# Fitting a nanobody to a Bacteroides AraC family regulator

The surface this nanobody covers on its target, an AraC family transcriptional regulator from Bacteroides, combines strands near the end of the chain with neighboring loops. It offers both hydrophobic side chains and exposed backbone. All structures and binding outcomes here come from computation, not experiment.

Target sequence: MKRYASHFLFLPGHGCLKQYVVEMDEGQGASRVFPLTEEVENTEWLPGVIVLLPFEEAHLGQETVGLSFDKCHNILTAVPPGIEEELPYLVPWLFSPFDFTTMQPGAGTQRKLLQ

Starting nanobody: EVQLVESGGGLVQPGRSLTLSCAASGFTIDDNLVGWYRQAPGKQRELVAAIIETYAYYADSVKGRFTISRDNAKNSIYLQMNSLRPEDTALYYCAIESVQGIYIPGKDNIVYWGQGTQVTVSS

This is the structural model for those sequences.
Amino acid sequence: MKRYASHFLFLPGHGCLKQYVVEMDEGQGASRVFPLTEEVENTEWLPGVIVLLPFEEAHLGQETVGLSFDKCHNILTAVPPGIEEELPYLVPWLFSPFDFTTMQPGAGTQRKLLQ
Amino acid sequence: EVQLVESGGGLVQPGRSLTLSCAASGFTIDDNLVGWYRQAPGKQRELVAAIIETYAYYADSVKGRFTISRDNAKNSIYLQMNSLRPEDTALYYCAIESVQGIYIPGKDNIVYWGQGTQVTVSS
């Protein structure tokens, strides 16, 4: 089990959750997402934006090519309904450094698949 | 500079096994999406299996029969093919895709291909 947190957790098509934790089962998709608090332990802080994307044959690495951050400025107050059922099919990508003024990737932004 | 060399293909009877190997040079496989594709005569090339980090994918037609693996120390990728069927007959390609690093929206990933190794499953 691994836990990652970042400035924002971006759910494409929905918006961004400020300072959320994504919890991963090893070699599988996400298991839980929840707010980062002082009581939360064993969490790696990674500056930037974590994006949850599908990992399937049609989307091998290509999910980031067509990705749009247009909705990243929409700051969500809670996990949207239905997201928990999708989590097992989603994997986390770190986008860093990120331009928090525009809520968009900037020059030099790197993408990295987290595990 | 970047080279992918496949080996291990051949003619086998249905129900038998083969192991394909792909040796990479000119870069390390560690941070890349690596995979096996196949192309049967008159068909489009299709993805068979791929692996990046701890995540692996298999086409539905091969799940439970094929296993992709890698050995980072040998910079090599393997495909264990069990319970082979005539419809598995194809030219099998190793491929490596650079899916991490500098992000430019809309820019396609770079893909490197091997020359392929033939697998023929016939009575």

Numbering is sequential along each chain, without an antibody scheme. Target residues are identified as such; all others belong to the binder. Each variant is built on and compared with the incumbent, the best design so far.

## 1. Leu33Ala and Gln100Gly

Q: Leu33 in CDR1 rests against target Leu60. Gln100 in CDR3 contacts target Trp93 and Lys112 and hydrogen-bonds to the target's Leu113 backbone. Are Leu33Ala and Gln100Gly likely to hurt the interaction?

A: Yes, they are predicted to hurt it badly. No reliable bound arrangement emerges, plausibly because shortening both side chains removes support at two separate patches.

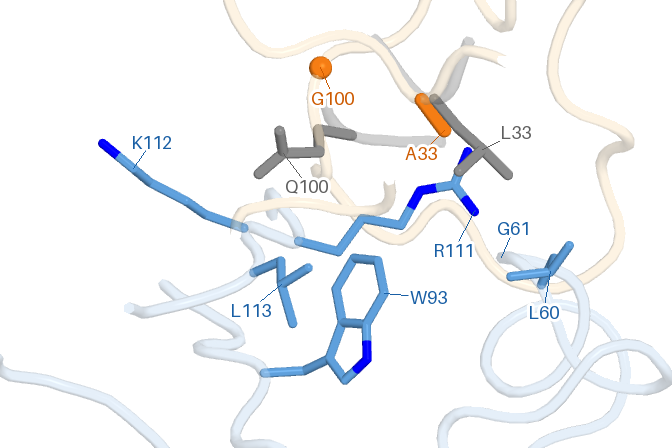
Leu33Ala and Gln100Gly overlaid on the incumbent's pose, with old side chains gray, new ones orange, and target residues including Leu60, Trp93 and Lys112 blue. The close-ups each come from a single predicted structure, whose polar contacts are dashed; the text follows the consensus of the predictions, so the two can differ.

## 2. Gln100Gly and Asn109Ser

Q: Gln100 reaches target Trp93, Lys112 and Leu113, while Asn109 in CDR3 hydrogen-bonds to the target's Arg111 and Gly61 backbone. Do Gln100Gly and Asn109Ser make a better or worse binder?

A: A far worse one, by prediction, with no dependable placement. Two setbacks with Gly100 suggest that the glutamine matters, though neither isolates it.

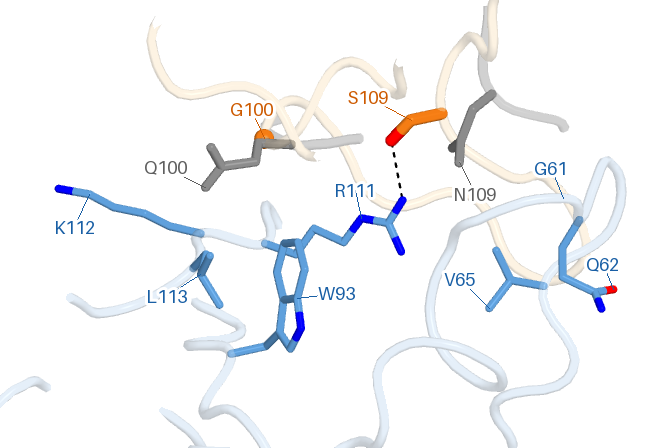
Gln100Gly and Asn109Ser near target Gly61, Trp93, Arg111 and Leu113.

## 3. Ala50Asp and Asp108Gly

Q: Ala50 in CDR2 sits against target Leu60, and Asp108 in CDR3 grazes target Val65. Do Ala50Asp and Asp108Gly undermine what the incumbent does well?

A: Yes, predicted binding falls sharply. The new contacts are uncertain, but pressing a charged aspartate against leucine is probably costly, and glycine may loosen CDR3.

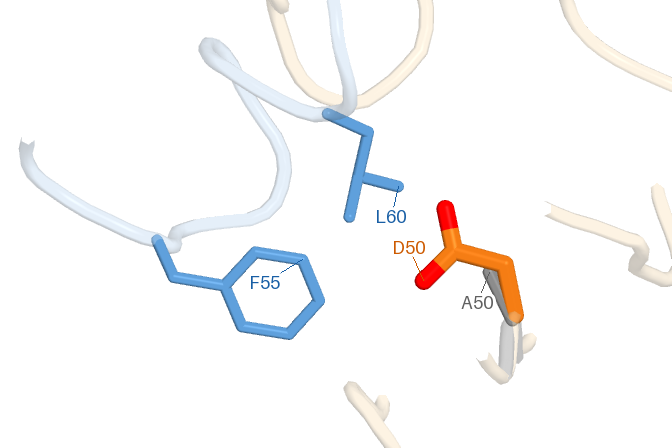
Ala50Asp overlaid on the incumbent's pose beside target Phe55 and Leu60.

## 4. Val99Asp and Lys107Phe

Q: In CDR3, Val99 contacts target Gly61 and Trp93, and its backbone hydrogen-bonds to target Arg111. Lys107 only brushes target Val65. Would you keep or drop Val99Asp with Lys107Phe?

A: Drop it; modelled binding suffers greatly, leaving no convincing complex. Aspartate may be too polar for valine's place beside an aromatic ring, although Phe107 could contribute.

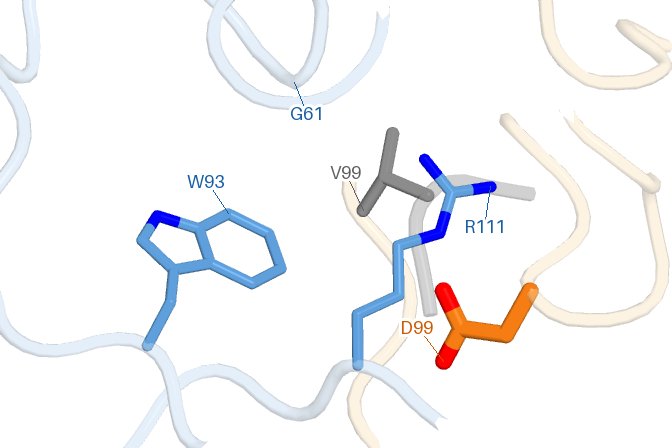
Val99Asp superimposed on the incumbent's pose among target Gly61, Trp93 and Arg111.

## 5. Thr54Tyr and Glu97Ile

Q: The backbone of Thr54 in CDR2 hydrogen-bonds to target Gln115, and Glu97 in CDR3 lightly meets target Leu60 and Gln62. Where does Thr54Tyr with Glu97Ile belong: stronger binder, weaker binder, or no change?

A: A much weaker binder is predicted, with its position unresolved. Tyrosine might crowd the CDR2 turn, or position 97 might need a polar side chain.

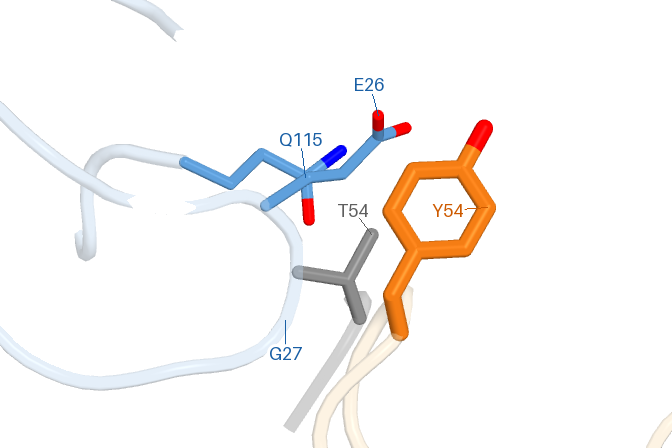
Thr54Tyr overlaid on the incumbent's pose near target Glu26, Gly27 and Gln115.

## 6. Ala56Phe and Asn109Ala

Q: Ala56 in CDR2 skims target Phe55, while Asn109 hydrogen-bonds to target Gly61 and Arg111. Do Ala56Phe and Asn109Ala weaken or strengthen binding?

A: Neither; computed binding is about steady, and the starting design stays. Ala109 loses both hydrogen bonds, while the Phe56 backbone gains one to target Gln28, and Leu33 and framework Leu47 reach target His59. Either the Asn109 bonds are dispensable or the gains may offset them.

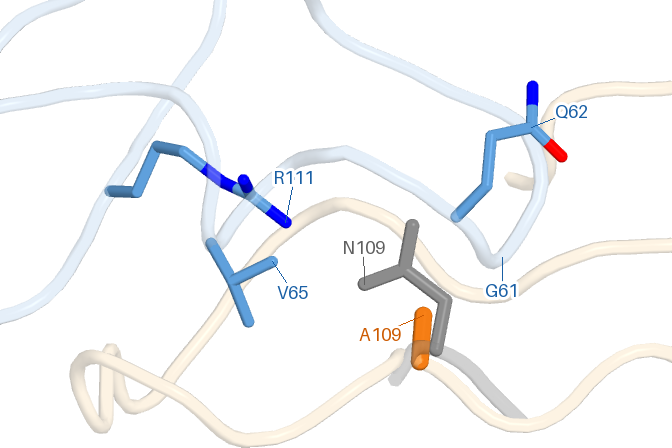
Asn109Ala beside target Gly61, Gln62, Val65 and Arg111.

## 7. Tyr57His and Glu97Met

Q: Tyr57 in CDR2 lies against target Glu57 and Leu60, and Glu97 grazes target Leu60 and Gln62. Could you tell me whether Tyr57His with Glu97Met hurts the interaction?

A: Yes, severe harm is expected, and no trustworthy arrangement appears. The smaller histidine may cover the target's leucine poorly, but losing Glu97 is another candidate.

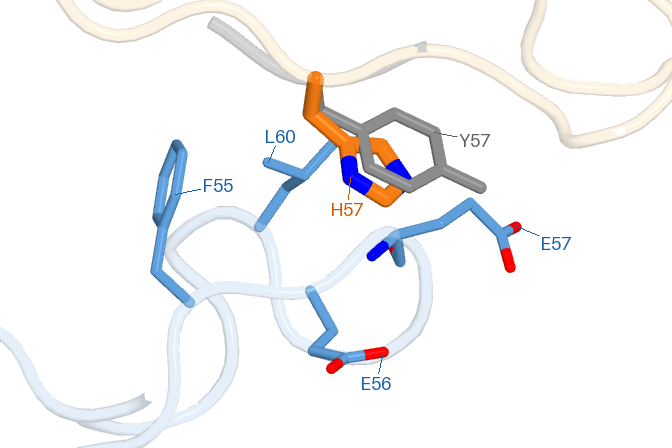
Tyr57His overlaid on the incumbent's pose near target Phe55, Glu57 and Leu60.

## 8. Thr54Gln and Val99Tyr

Q: Thr54 bonds through its backbone to target Gln115, and Val99 fits against target Gly61 and Trp93. Do Thr54Gln and Val99Tyr turn this into a better or worse binder?

A: A much worse one in the model, without a credible docking position. Tyrosine may be too bulky for valine's space, though Gln54 cannot be cleared.

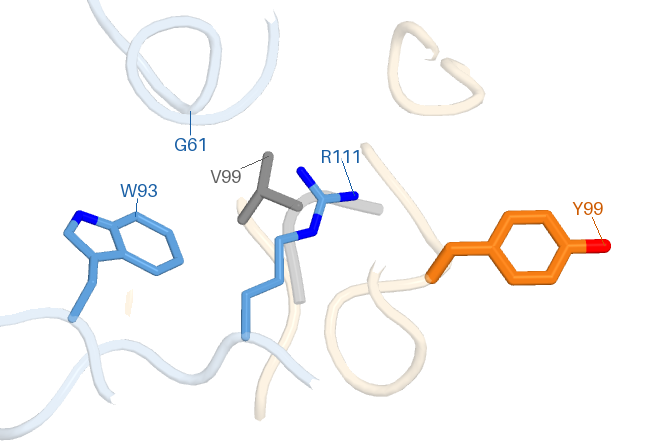
Val99Tyr superimposed on the incumbent's pose beside target Gly61, Trp93 and Arg111.

## 9. Val99Ser and Lys107Phe

Q: Val99 meets target Gly61, Trp93 and Arg111, whereas Lys107 scarcely reaches target Val65. Do Val99Ser and Lys107Phe undermine the incumbent?

A: Yes, the predicted loss is large and the contacts are unresolved. Charged, bulky and small polar replacements at 99 have all fared poorly, suggesting a need for a compact hydrophobic residue. Each had a companion replacement, however, twice Lys107Phe.

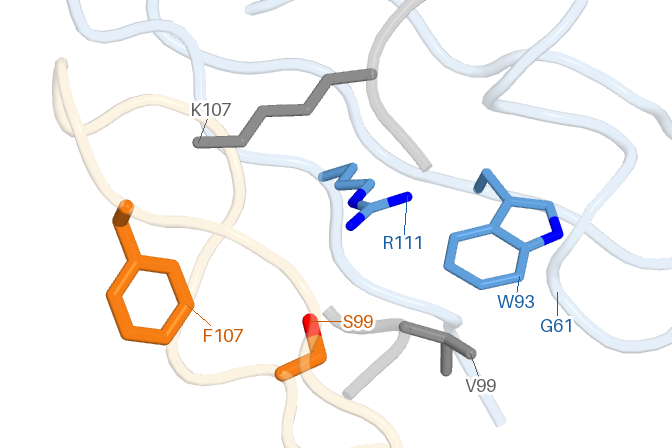
Val99Ser and Lys107Phe overlaid on the incumbent's pose, with target Gly61, Trp93 and Arg111.

## 10. Glu53Tyr and Asp108Arg

Q: Glu53 in CDR2 touches and hydrogen-bonds to target Gln115, and Asp108 brushes target Val65. Would you keep or drop Glu53Tyr with Asp108Arg?

A: Keep it; predicted binding improves, making this the incumbent. Tyr53 lies across target Leu113 and Gln115, and Arg108 meets target Glu63. The binder shifts, bringing Tyr55 against target Met24, and Leu33 and Tyr57 against target Phe55, while Val99 leaves target Gly61. Broader hydrophobic coverage and a positive charge near glutamate could both help.

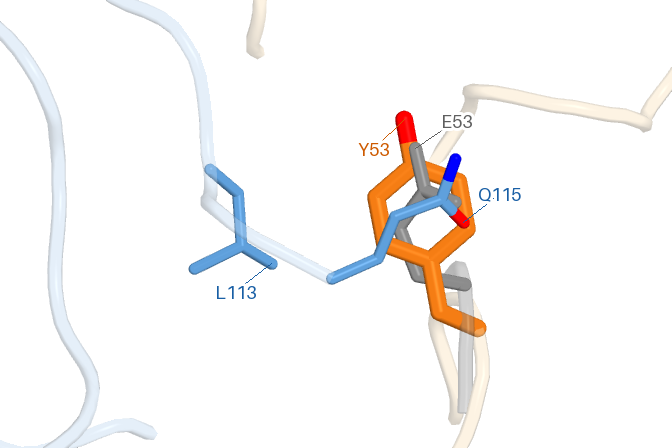
Glu53Tyr beside target Leu113 and Gln115.

## 11. Tyr53Val and Gly101Asp

Q: Tyr53 covers target Leu113 and Gln115, and Gly101 in CDR3 pairs backbone to backbone with target Arg111. Is Tyr53Val with Gly101Asp stronger, weaker, or unchanged?

A: Far weaker, as computed, with no well-defined complex. Valine probably covers less surface, and a side chain at 101 may obstruct the close backbone approach.

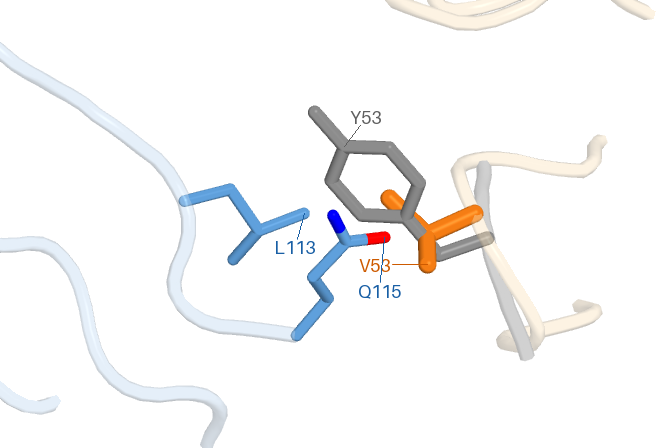
Tyr53Val overlaid on the incumbent's pose near target Leu113 and Gln115.

## 12. Glu97Phe and Asn109Ser

Q: Glu97 now contacts target Leu60 and hydrogen-bonds to the target's Gly61 backbone, while Asn109 bonds to target Arg111. Do Glu97Phe and Asn109Ser weaken or strengthen binding?

A: They greatly weaken predicted binding, and the binder cannot be placed reliably. Every hydrophobic replacement at 97 accompanies a large loss, whereas variant 6 tolerates losing Asn109, so Phe97 seems the likelier cause.

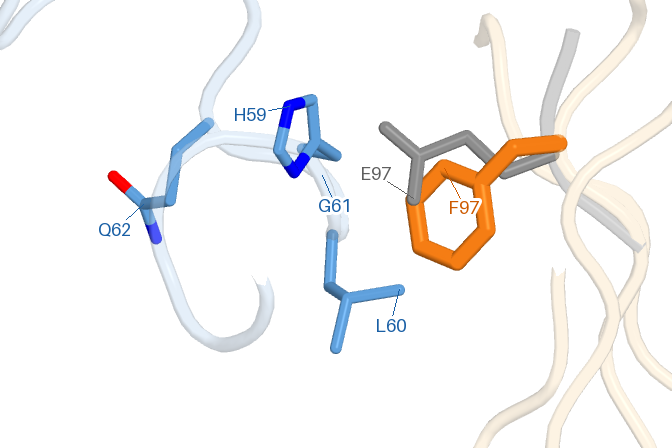
Glu97Phe superimposed on the incumbent's pose along target His59 to Gln62.

## 13. Ile102Thr and Tyr103Val

Q: In CDR3, Ile102 contacts target Gly108 and Gln110. Tyr103 nestles among target Thr64, Phe69, Phe95 and Pro105, pairing its backbone with target Thr109. Are Ile102Thr and Tyr103Val likely to hurt?

A: No, they are predicted to help, and both carry forward. Thr102 hydrogen-bonds to target Gln110 through backbone and side chain. Val103 retains the backbone pairing and contacts target Phe95, Thr109 and Arg111. The new polar bonds may outweigh the loss of the ring.

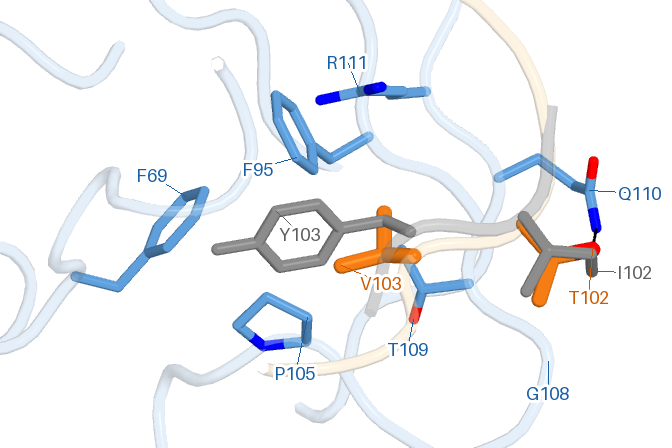
Ile102Thr and Tyr103Val near target Phe95, Thr109, Gln110 and Arg111.

## 14. Tyr55His and Gln100Phe

Q: Tyr55 in CDR2 sits among target Met24, Phe55, Val91 and Leu113, and Gln100 contacts target Lys112. They hydrogen-bond to the target's backbone at Leu114 and Leu113, respectively. Do Tyr55His and Gln100Phe make a better or worse binder?

A: A far worse binder is predicted, in a different pose. His55 moves to target Val40, Glu41 and Thr43, while Phe100 merely grazes target Lys18 and Leu36. Losing tyrosine's hydrophobic fit and glutamine's hydrogen bond plausibly releases the original site.

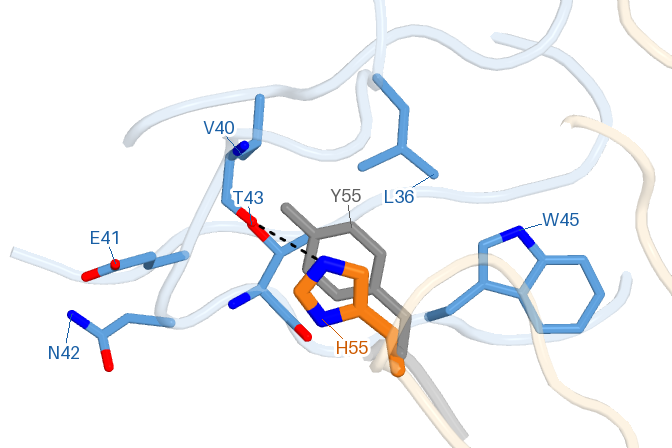
Tyr55His near target Val40, Glu41 and Thr43, with the incumbent laid onto the variant's pose.

## 15. Tyr53Glu and Tyr57Lys

Q: Tyr53 rests on target Leu113 and Gln115, and Tyr57 now on target Phe55 and Glu56. Do Tyr53Glu and Tyr57Lys undermine this arrangement?

A: Yes, modelled binding drops steeply, with no clear placement. Trading two rings for charges probably sacrifices packing, despite the acidic target residues near position 57. The starting design accommodates Glu53, which casts more suspicion on Lys57.

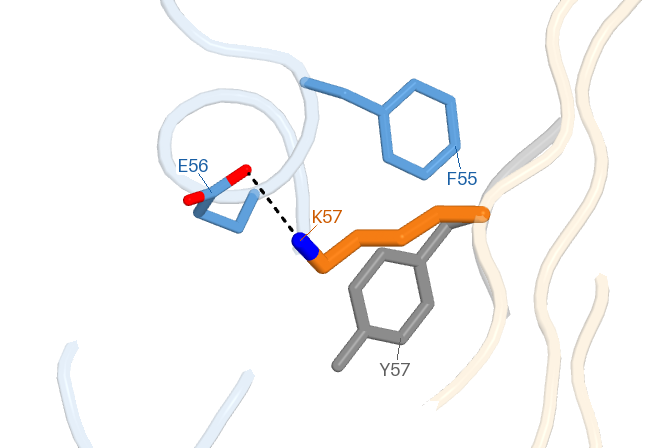
Tyr57Lys beside target Phe55 and Glu56.

## 16. Ala56Ile and Val103Tyr

Q: Ala56 skims target Phe55, and Val103 contacts target Phe95, Thr109 and Arg111. Would you keep or drop Ala56Ile with Val103Tyr?

A: Keep it; computed binding improves, giving a new incumbent. Ile56 remains peripheral. Tyr103 regains target Thr64, Phe69 and Pro105 and hydrogen-bonds to the target's Leu67 backbone. Gly106 and Asn109 gain bonds to target Val65 and Gly61, although Leu33 and Tyr57 leave target Phe55. Tyrosine seems to fill this pocket better, so variant 13 may have improved despite its valine, but neither variant isolates position 103.

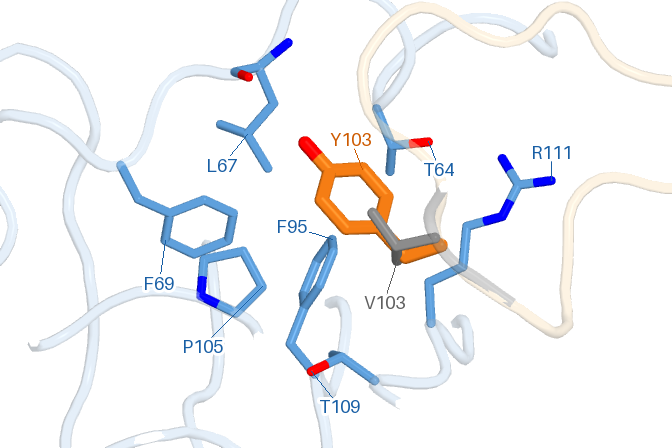
Val103Tyr among target Thr64, Leu67, Phe69, Phe95 and Pro105.

## 17. Tyr53Asn and Ser98Trp

Q: Tyr53 covers target Leu113 and Gln115, while Ser98 in CDR3 just reaches target Arg111. How would you sort Tyr53Asn with Ser98Trp: stronger, weaker, or no change?

A: Weaker by prediction, so the incumbent stays. Asn53 still touches target Gln115 and hydrogen-bonds to the target's Leu113 backbone, and the Trp98 backbone bonds to target Arg111. These gains apparently fail to repay lost packing: the ring at 53 is gone, Leu47 leaves target Leu60, and Ile52 leaves target Phe55.

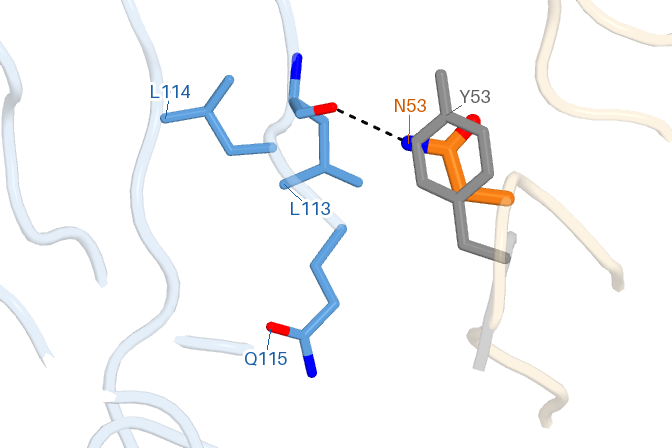
Tyr53Asn beside target Leu113, Leu114 and Gln115.

## What this target wants

Variant 16 is the best overall, carrying Glu53Tyr, Ala56Ile, Ile102Thr and Asp108Arg. It is predicted to bind far better than the start, with moderate confidence in its modelled interface.

Final nanobody: EVQLVESGGGLVQPGRSLTLSCAASGFTIDDNLVGWYRQAPGKQRELVAAIIYTYIYYADSVKGRFTISRDNAKNSIYLQMNSLRPEDTALYYCAIESVQGTYIPGKRNIVYWGQGTQVTVSS

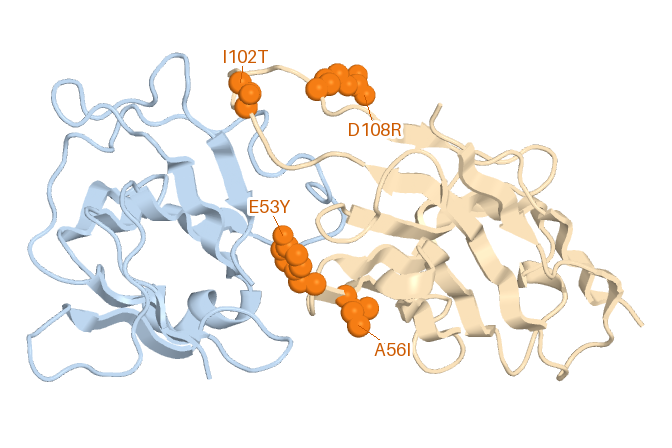
The final complex, with the target pale blue, the binder pale orange, and side chains that differ from the start as orange spheres.

Since replacements come in pairs, preferences at single positions are inferences. In CDR2, the predictions favor aromatic coverage: Tyr53 and Tyr55 around target Leu113, and Tyr57 joining Leu33, Leu47 and a small Ala50 around target Leu60.

In CDR3, they favor a backbone running closely along target Thr109 to Leu113, with compact, hydrophobic Val99, unobstructive Gly101, hydrogen-bonding Gln100 and Thr102, and Tyr103 in the pocket by target Phe69 and Phe95. Position 56 appears tolerant, and arginine appears to suit 108.

The predictions argue against charge at 50, 57, 99 or 101, hydrophobic replacements for Glu97, removing the Gln100 side chain, and giving up the CDR2 tyrosines, even in exchange for new hydrogen bonds.